# Fitting a nanobody to Mycobacterium tuberculosis MRA_1997

The site on the UPF0235 protein MRA_1997 from Mycobacterium tuberculosis posed a mixed chemical problem. Its strands carried valines and leucines, while neighbouring loops offered polar side chains and backbone groups. A binder had to cover greasy surface without leaving buried polar atoms short of hydrogen bonds.

Target sequence: MTDSVVVRVKPGSHKGPLVEVGPNGELIIYVREPAIDGKANDAVTRLLAAHLQLPKSRVKLVSGATSRFKRFRLSR

Starting nanobody: QLQLVESGGGLVQAGGSMRLSCAASGTSTRYVMGWHRQAPGKQRELVAKIYKERPDYDDSVKGRFTISRDNTKNTVYLQMNSLKVEDTAVYYCAAGYGGLSNALYWGQGTQVTVSS

All structures and effects on binding were computed predictions, not measurements. Numbering ran sequentially along each chain, not by an antibody scheme. Each mutant was compared with its parent, the best design at that point.

## 1. Tyr51 to Trp and Ala103 to Ser

The binder with Tyr51 to Trp and Ala103 to Ser was a predicted hit comparable to the parent, which was retained. In CDR2, Tyr51 had rested against target Val21, Pro23, Asn24 and Gly25. Tryptophan gave up Pro23 but hydrogen-bonded to the target's Gly22 backbone, possibly an even trade. In CDR3, position 103 merely shifted from grazing target Thr2 to grazing Ser4.

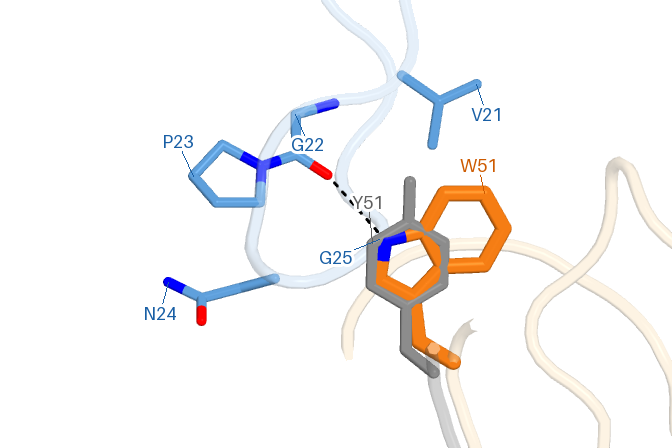
Tyr51 to Trp, with the old side chain gray, the new one orange and target Val21 through Gly25 blue. In every panel, a dashed line is a polar contact in that particular model; a bond that most other predictions lack is treated as absent in the text.

## 2. Tyr97 to Ala

When Tyr97 to Ala was introduced, the predicted complex was weaker, and the swap was dropped. This CDR3 tyrosine had covered target Val21 and Leu27 and hydrogen-bonded to target His51. The mutant could not be placed reliably, plausibly because a methyl group replaced neither the ring nor its hydroxyl.

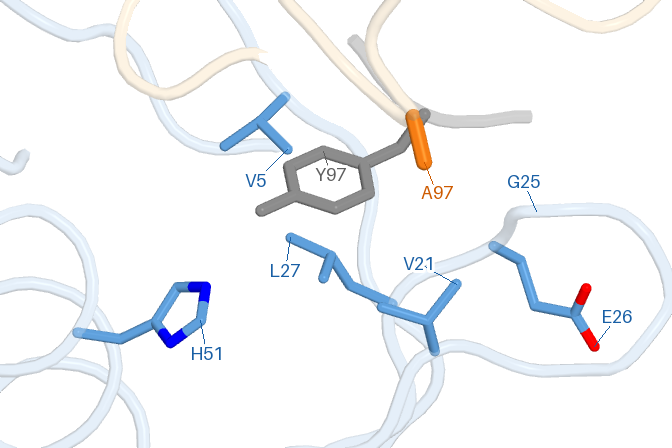
Tyr97 to Ala near target Val21, Leu27 and His51.

## 3. Thr29 to Ser

The predicted affinity class for Thr29 to Ser was unaltered, so the parent stayed. Neither residue made a lasting contact from this CDR1 position, suggesting that the lost methyl group had little role at the interface.

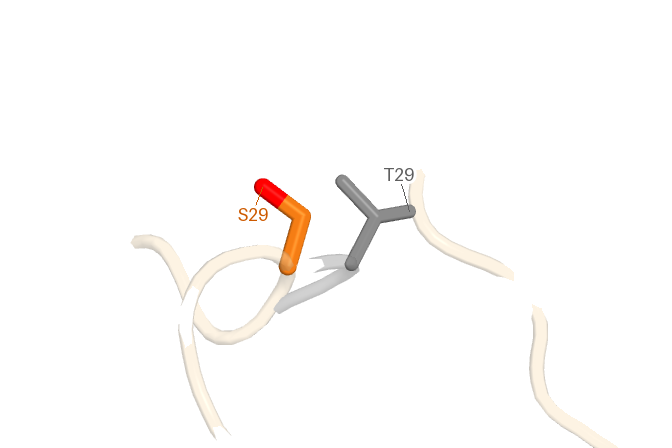
Thr29 to Ser, with no target residue near enough to draw.

## 4. Ala103 to Pro and Leu104 to Ile

The binder with Ala103 to Pro and Leu104 to Ile was predicted to roughly match the parent and was not kept. Proline, like alanine, only brushed target Thr2. Isoleucine preserved leucine's backbone hydrogen bond to target Arg76 and settled against Val5 and Leu74.

Elsewhere, binder Arg30 bonded to the target's His51 backbone and binder Tyr97 reached Val5, while binder Tyr51 lost Pro23. The new contacts brought no net predicted benefit.

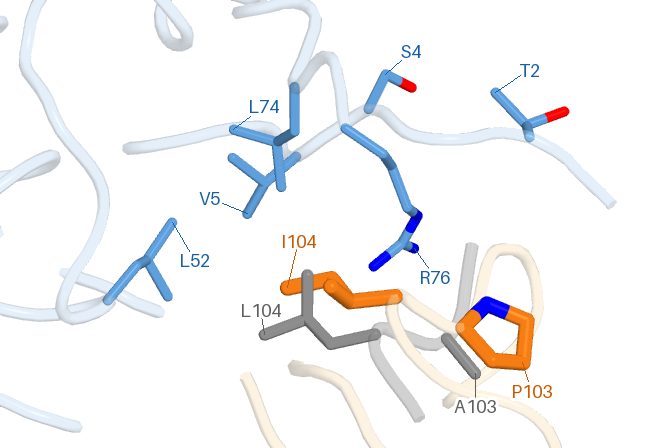
Ala103 to Pro and Leu104 to Ile near target Thr2, Val5, Leu74 and Arg76.

## 5. Arg30 to Glu and Ala103 to Gln

When Arg30 to Glu and Ala103 to Gln were introduced, the modelled complex was tighter, and this mutant became the parent. In CDR1, Arg30 had only skimmed target Val21 and His51, whereas glutamate hydrogen-bonded to that histidine, a natural pairing of carboxylate and imidazole.

Gln103 lost alanine's faint touch on target Thr2, but neighbouring Asn102 gained contact with target Val5 and Val6, including a hydrogen bond to the Val6 backbone. Neither swap could be credited alone.

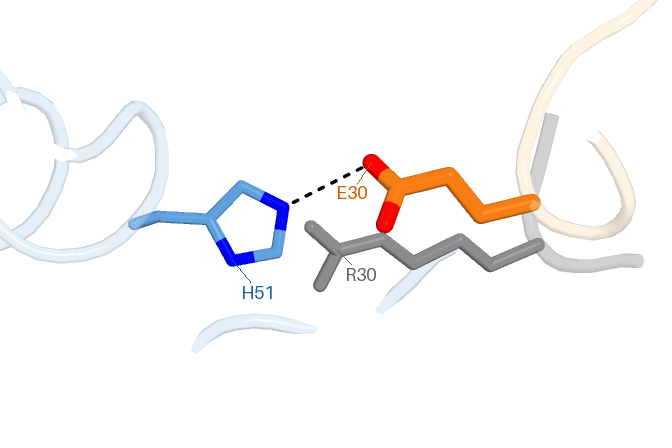
Arg30 to Glu beside target His51.

## 6. Leu104 to Pro and Tyr105 to Asp

Predicted affinity for Leu104 to Pro with Tyr105 to Asp was severely compromised, and both were discarded. Leu104 had lain against target Val5, and both its backbone and Tyr105 had hydrogen-bonded to target Arg76. No dependable binding geometry emerged. Proline's missing amide hydrogen or the loss of the aromatic ring could have disrupted this end of CDR3.

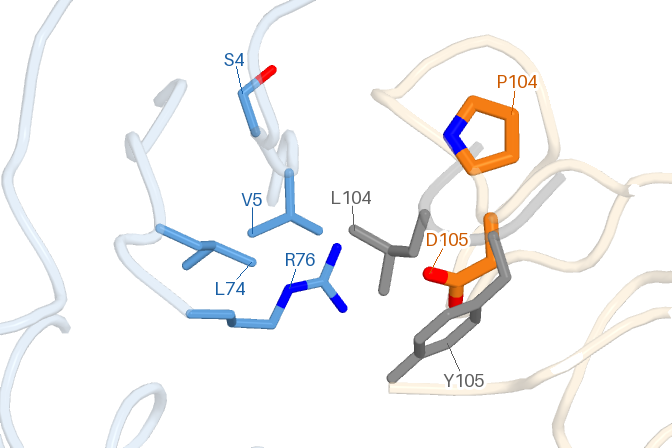
Leu104 to Pro and Tyr105 to Asp, laid onto the parent's pose near target Val5, Leu74 and Arg76.

## 7. Arg54 to Tyr and Gly98 to Tyr

The binder with Arg54 to Tyr and Gly98 to Tyr was a far weaker predicted hit and was set aside. Arg54 in CDR2 had hydrogen-bonded to the target's Pro23 backbone, and Gly98 in CDR3 had paired backbone to backbone with target Gly25. That close approach may have left no room for a ring, although the mutant's placement was uncertain and either swap could have contributed.

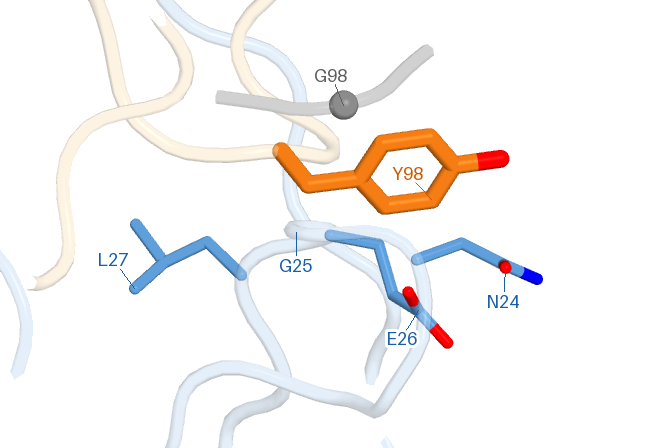
Gly98 to Tyr, overlaid on the parent's pose beside target Asn24 through Leu27.

## 8. Tyr105 to Ile

When Tyr105 to Ile was introduced, the computed complex was far weaker, and the parent stood. Isoleucine's side chain could not reproduce tyrosine's hydrogen bond to target Arg76, and the mutant found no convincing fit. Replacing this tyrosine was therefore costly even with Leu104 intact, whether through the bond or the ring's support of the loop.

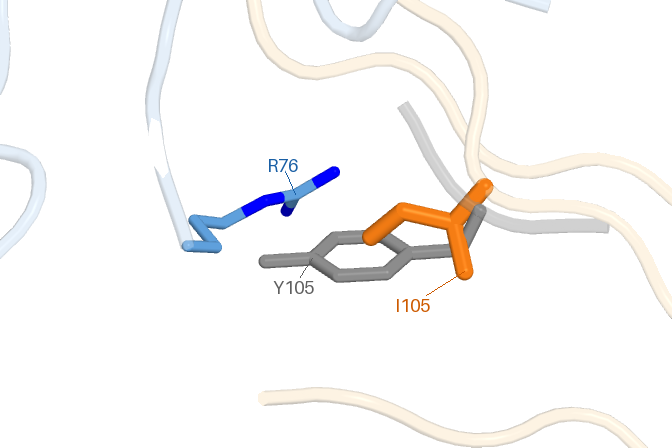
Tyr105 to Ile, placed on the parent's pose beside target Arg76.

## 9. Gly98 to Asp and Leu100 to Gln

Expected affinity for Gly98 to Asp with Leu100 to Gln was badly compromised, and neither was kept. Leu100 had only grazed target Arg71, whereas Gly98 had held the backbone bond to target Gly25. Crowding and a new negative charge near target Glu26 were plausible causes, but the mutant had no reliable pose and the glutamine was not tested separately.

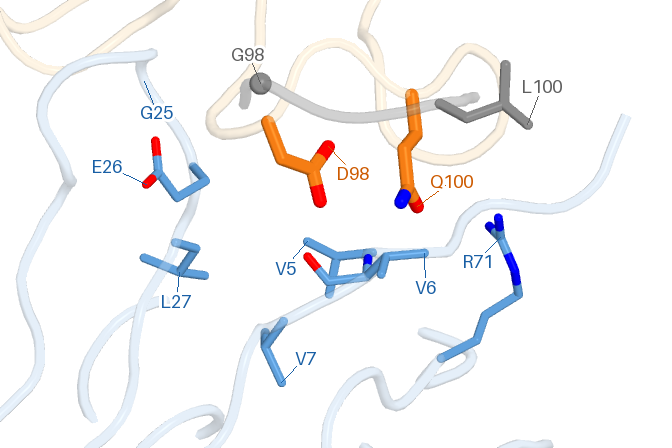
Gly98 to Asp and Leu100 to Gln, laid onto the parent's pose near target Val6, Gly25, Glu26 and Arg71.

## 10. Val32 to Leu

The binder with Val32 to Leu was predicted to be a far weaker hit, so valine stayed. This CDR1 residue had sat against target Gly25. With leucine, the complex could not be modelled with confidence, suggesting that the space did not tolerate a longer, differently branched side chain.

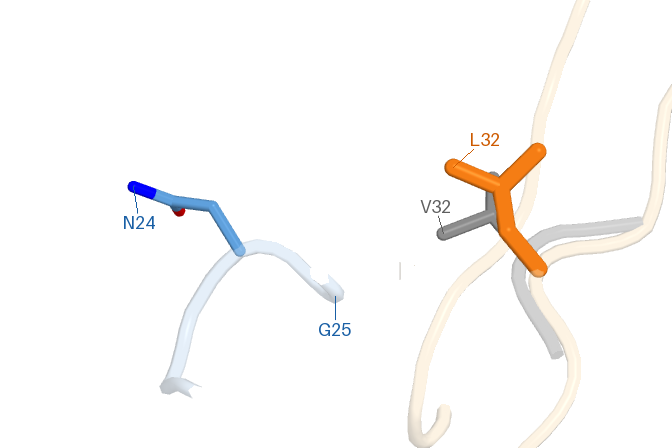
Val32 to Leu, overlaid on the parent's pose near target Asn24 and Gly25.

## 11. Gln103 to Pro

When Gln103 to Pro was introduced, the predicted complex was tighter, giving a new parent. Neither residue touched the target steadily, and binder Asn102 lost its interactions with target Val5 and Val6. The contacts did not explain the gain. Proline might have stiffened CDR3, though it had brought no advantage in the different setting of mutant 4.

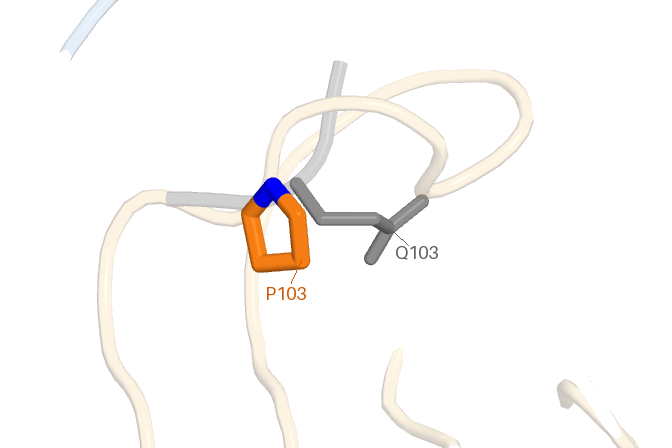
Gln103 to Pro, with no target residue within drawing range.

## 12. Tyr51 to Leu

Computed affinity for Tyr51 to Leu was heavily compromised, and the swap was rejected. Tyrosine had covered target Val21 and Pro23 through Gly25, but leucine scarcely reached that stretch. Binder Glu30 also lost its bond to target His51 and binder Val32 left Gly25, although Tyr97 gained target Val5. Hydrophobicity alone apparently could not replace a broad, flat ring.

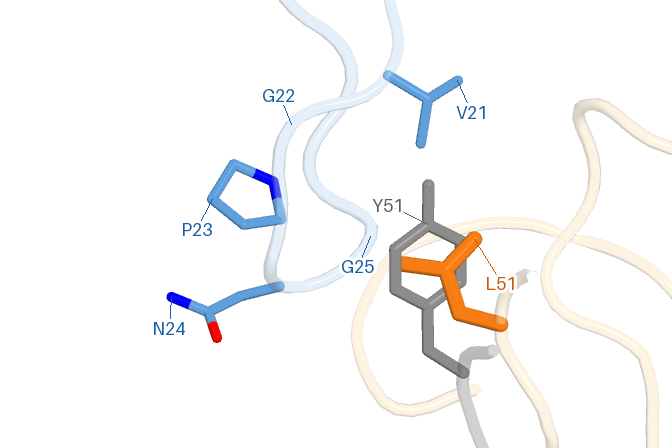
Tyr51 to Leu facing target Val21 through Gly25.

## 13. Glu30 to Thr and Tyr97 to Gly

The binder with Glu30 to Thr and Tyr97 to Gly was a much weaker predicted hit and went no further. Both original residues had hydrogen-bonded to target His51, and the tyrosine had also covered Val21 and Leu27. No trustworthy pose remained. Losing the ring probably hurt, as in mutant 2, but threonine's share was unknown.

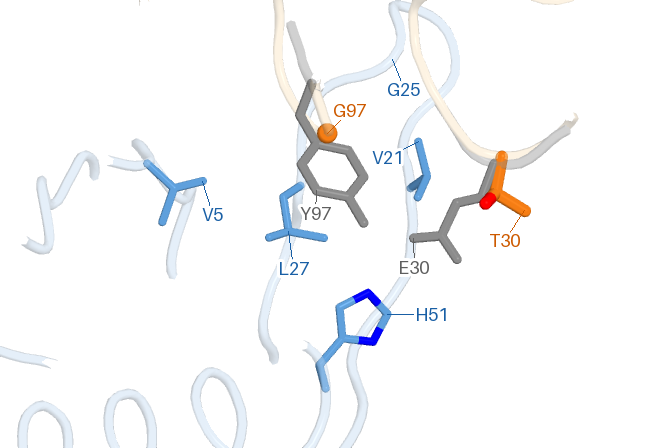
Glu30 to Thr and Tyr97 to Gly, placed on the parent's pose near target Val21, Leu27 and His51.

## 14. Arg54 to Tyr and Gly98 to Thr

When Arg54 to Tyr and Gly98 to Thr were introduced, the modelled complex was far weaker, and both were dropped. The original residues had bonded to the target backbone at Pro23 and Gly25, respectively, and the mutant could not be positioned securely. Every Gly98 replacement had fared badly, consistent with a tight backbone fit, but each had come with a second swap.

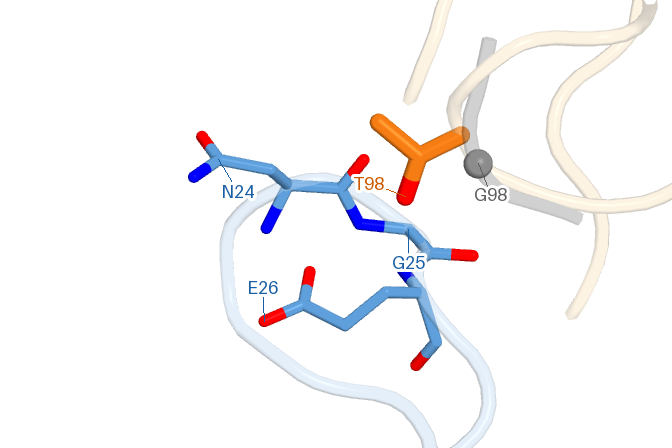
Gly98 to Thr, laid onto the parent's pose beside target Asn24, Gly25 and Glu26.

## 15. Tyr51 to Phe

The predicted affinity class for Tyr51 to Phe was unaltered, and tyrosine was retained. Phenylalanine covered the same target residues, Val21, Pro23, Asn24 and Gly25. Alongside the tryptophan and leucine results, this implied that the ring mattered and the hydroxyl was dispensable.

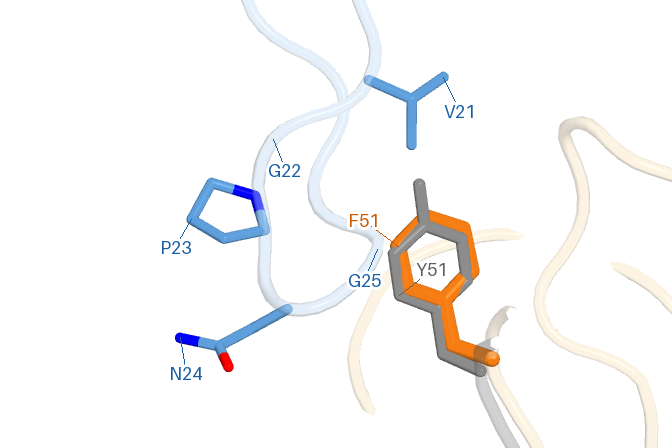
Tyr51 to Phe facing target Val21 through Gly25.

## 16. Pro55 to Thr and Pro103 to Gln

The binder with Pro55 to Thr and Pro103 to Gln was a stronger predicted hit and was carried forward. Position 55 in CDR2 made no steady contact before or after, while Gln103 gained a light touch on target Asp3. Elsewhere, the binder's Leu100 backbone bonded to target Arg71, and binder Ser101 met Val5 and bonded to the Val6 backbone. Binder Val32 lost target Gly25, and Tyr97 lost target Val21.

This design differed from mutant 5 only by Thr55, pointing to that swap as helpful, perhaps indirectly through loop geometry.

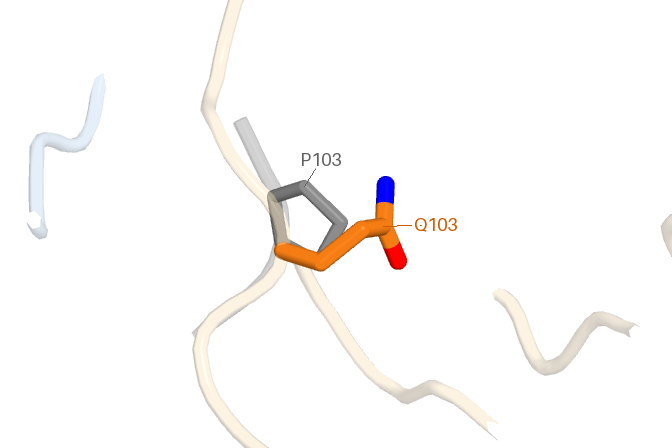
Pro103 to Gln, with no target residue close enough to show.

## The final design and what the target favored

Mutant 16 was the best overall, carrying Arg30 to Glu, Pro55 to Thr and Ala103 to Gln. It was predicted to bind far better than the starting nanobody, with a confidently modelled interface.

Final sequence: QLQLVESGGGLVQAGGSMRLSCAASGTSTEYVMGWHRQAPGKQRELVAKIYKERTDYDDSVKGRFTISRDNTKNTVYLQMNSLKVEDTAVYYCAAGYGGLSNQLYWGQGTQVTVSS

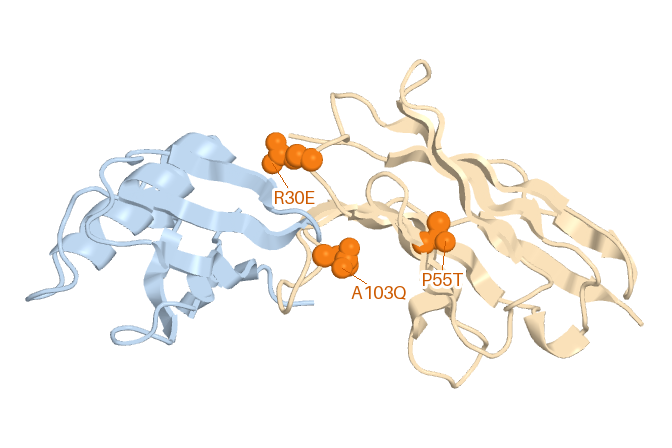
The final complex, with the target pale blue, the binder pale orange and side chains changed from the start as orange spheres.

Around target Val21 through Gly25, the predictions favored an aromatic ring at binder position 51, a compact valine at 32 and probably glycine at 98, with Arg54 supplying hydrogen bonds. Binder Tyr97 finally covered target Leu27 and Leu52 and shared target His51 with Glu30, a site that appeared to suit a ring combined with polar partners.

Along target Ser4 through Val6, binder Leu100, Ser101, Asn102 and Leu104 mixed nonpolar contact with hydrogen bonds, reaching also to target Arg71 and Arg76. The predictions preferred threonine to proline at binder position 55, and tyrosine at 105, although its Arg76 bond was not among the final contacts. They favored avoiding bulk at 32 and 98, keeping the rings at 51, 97 and 105, and treating proline at 104 with caution.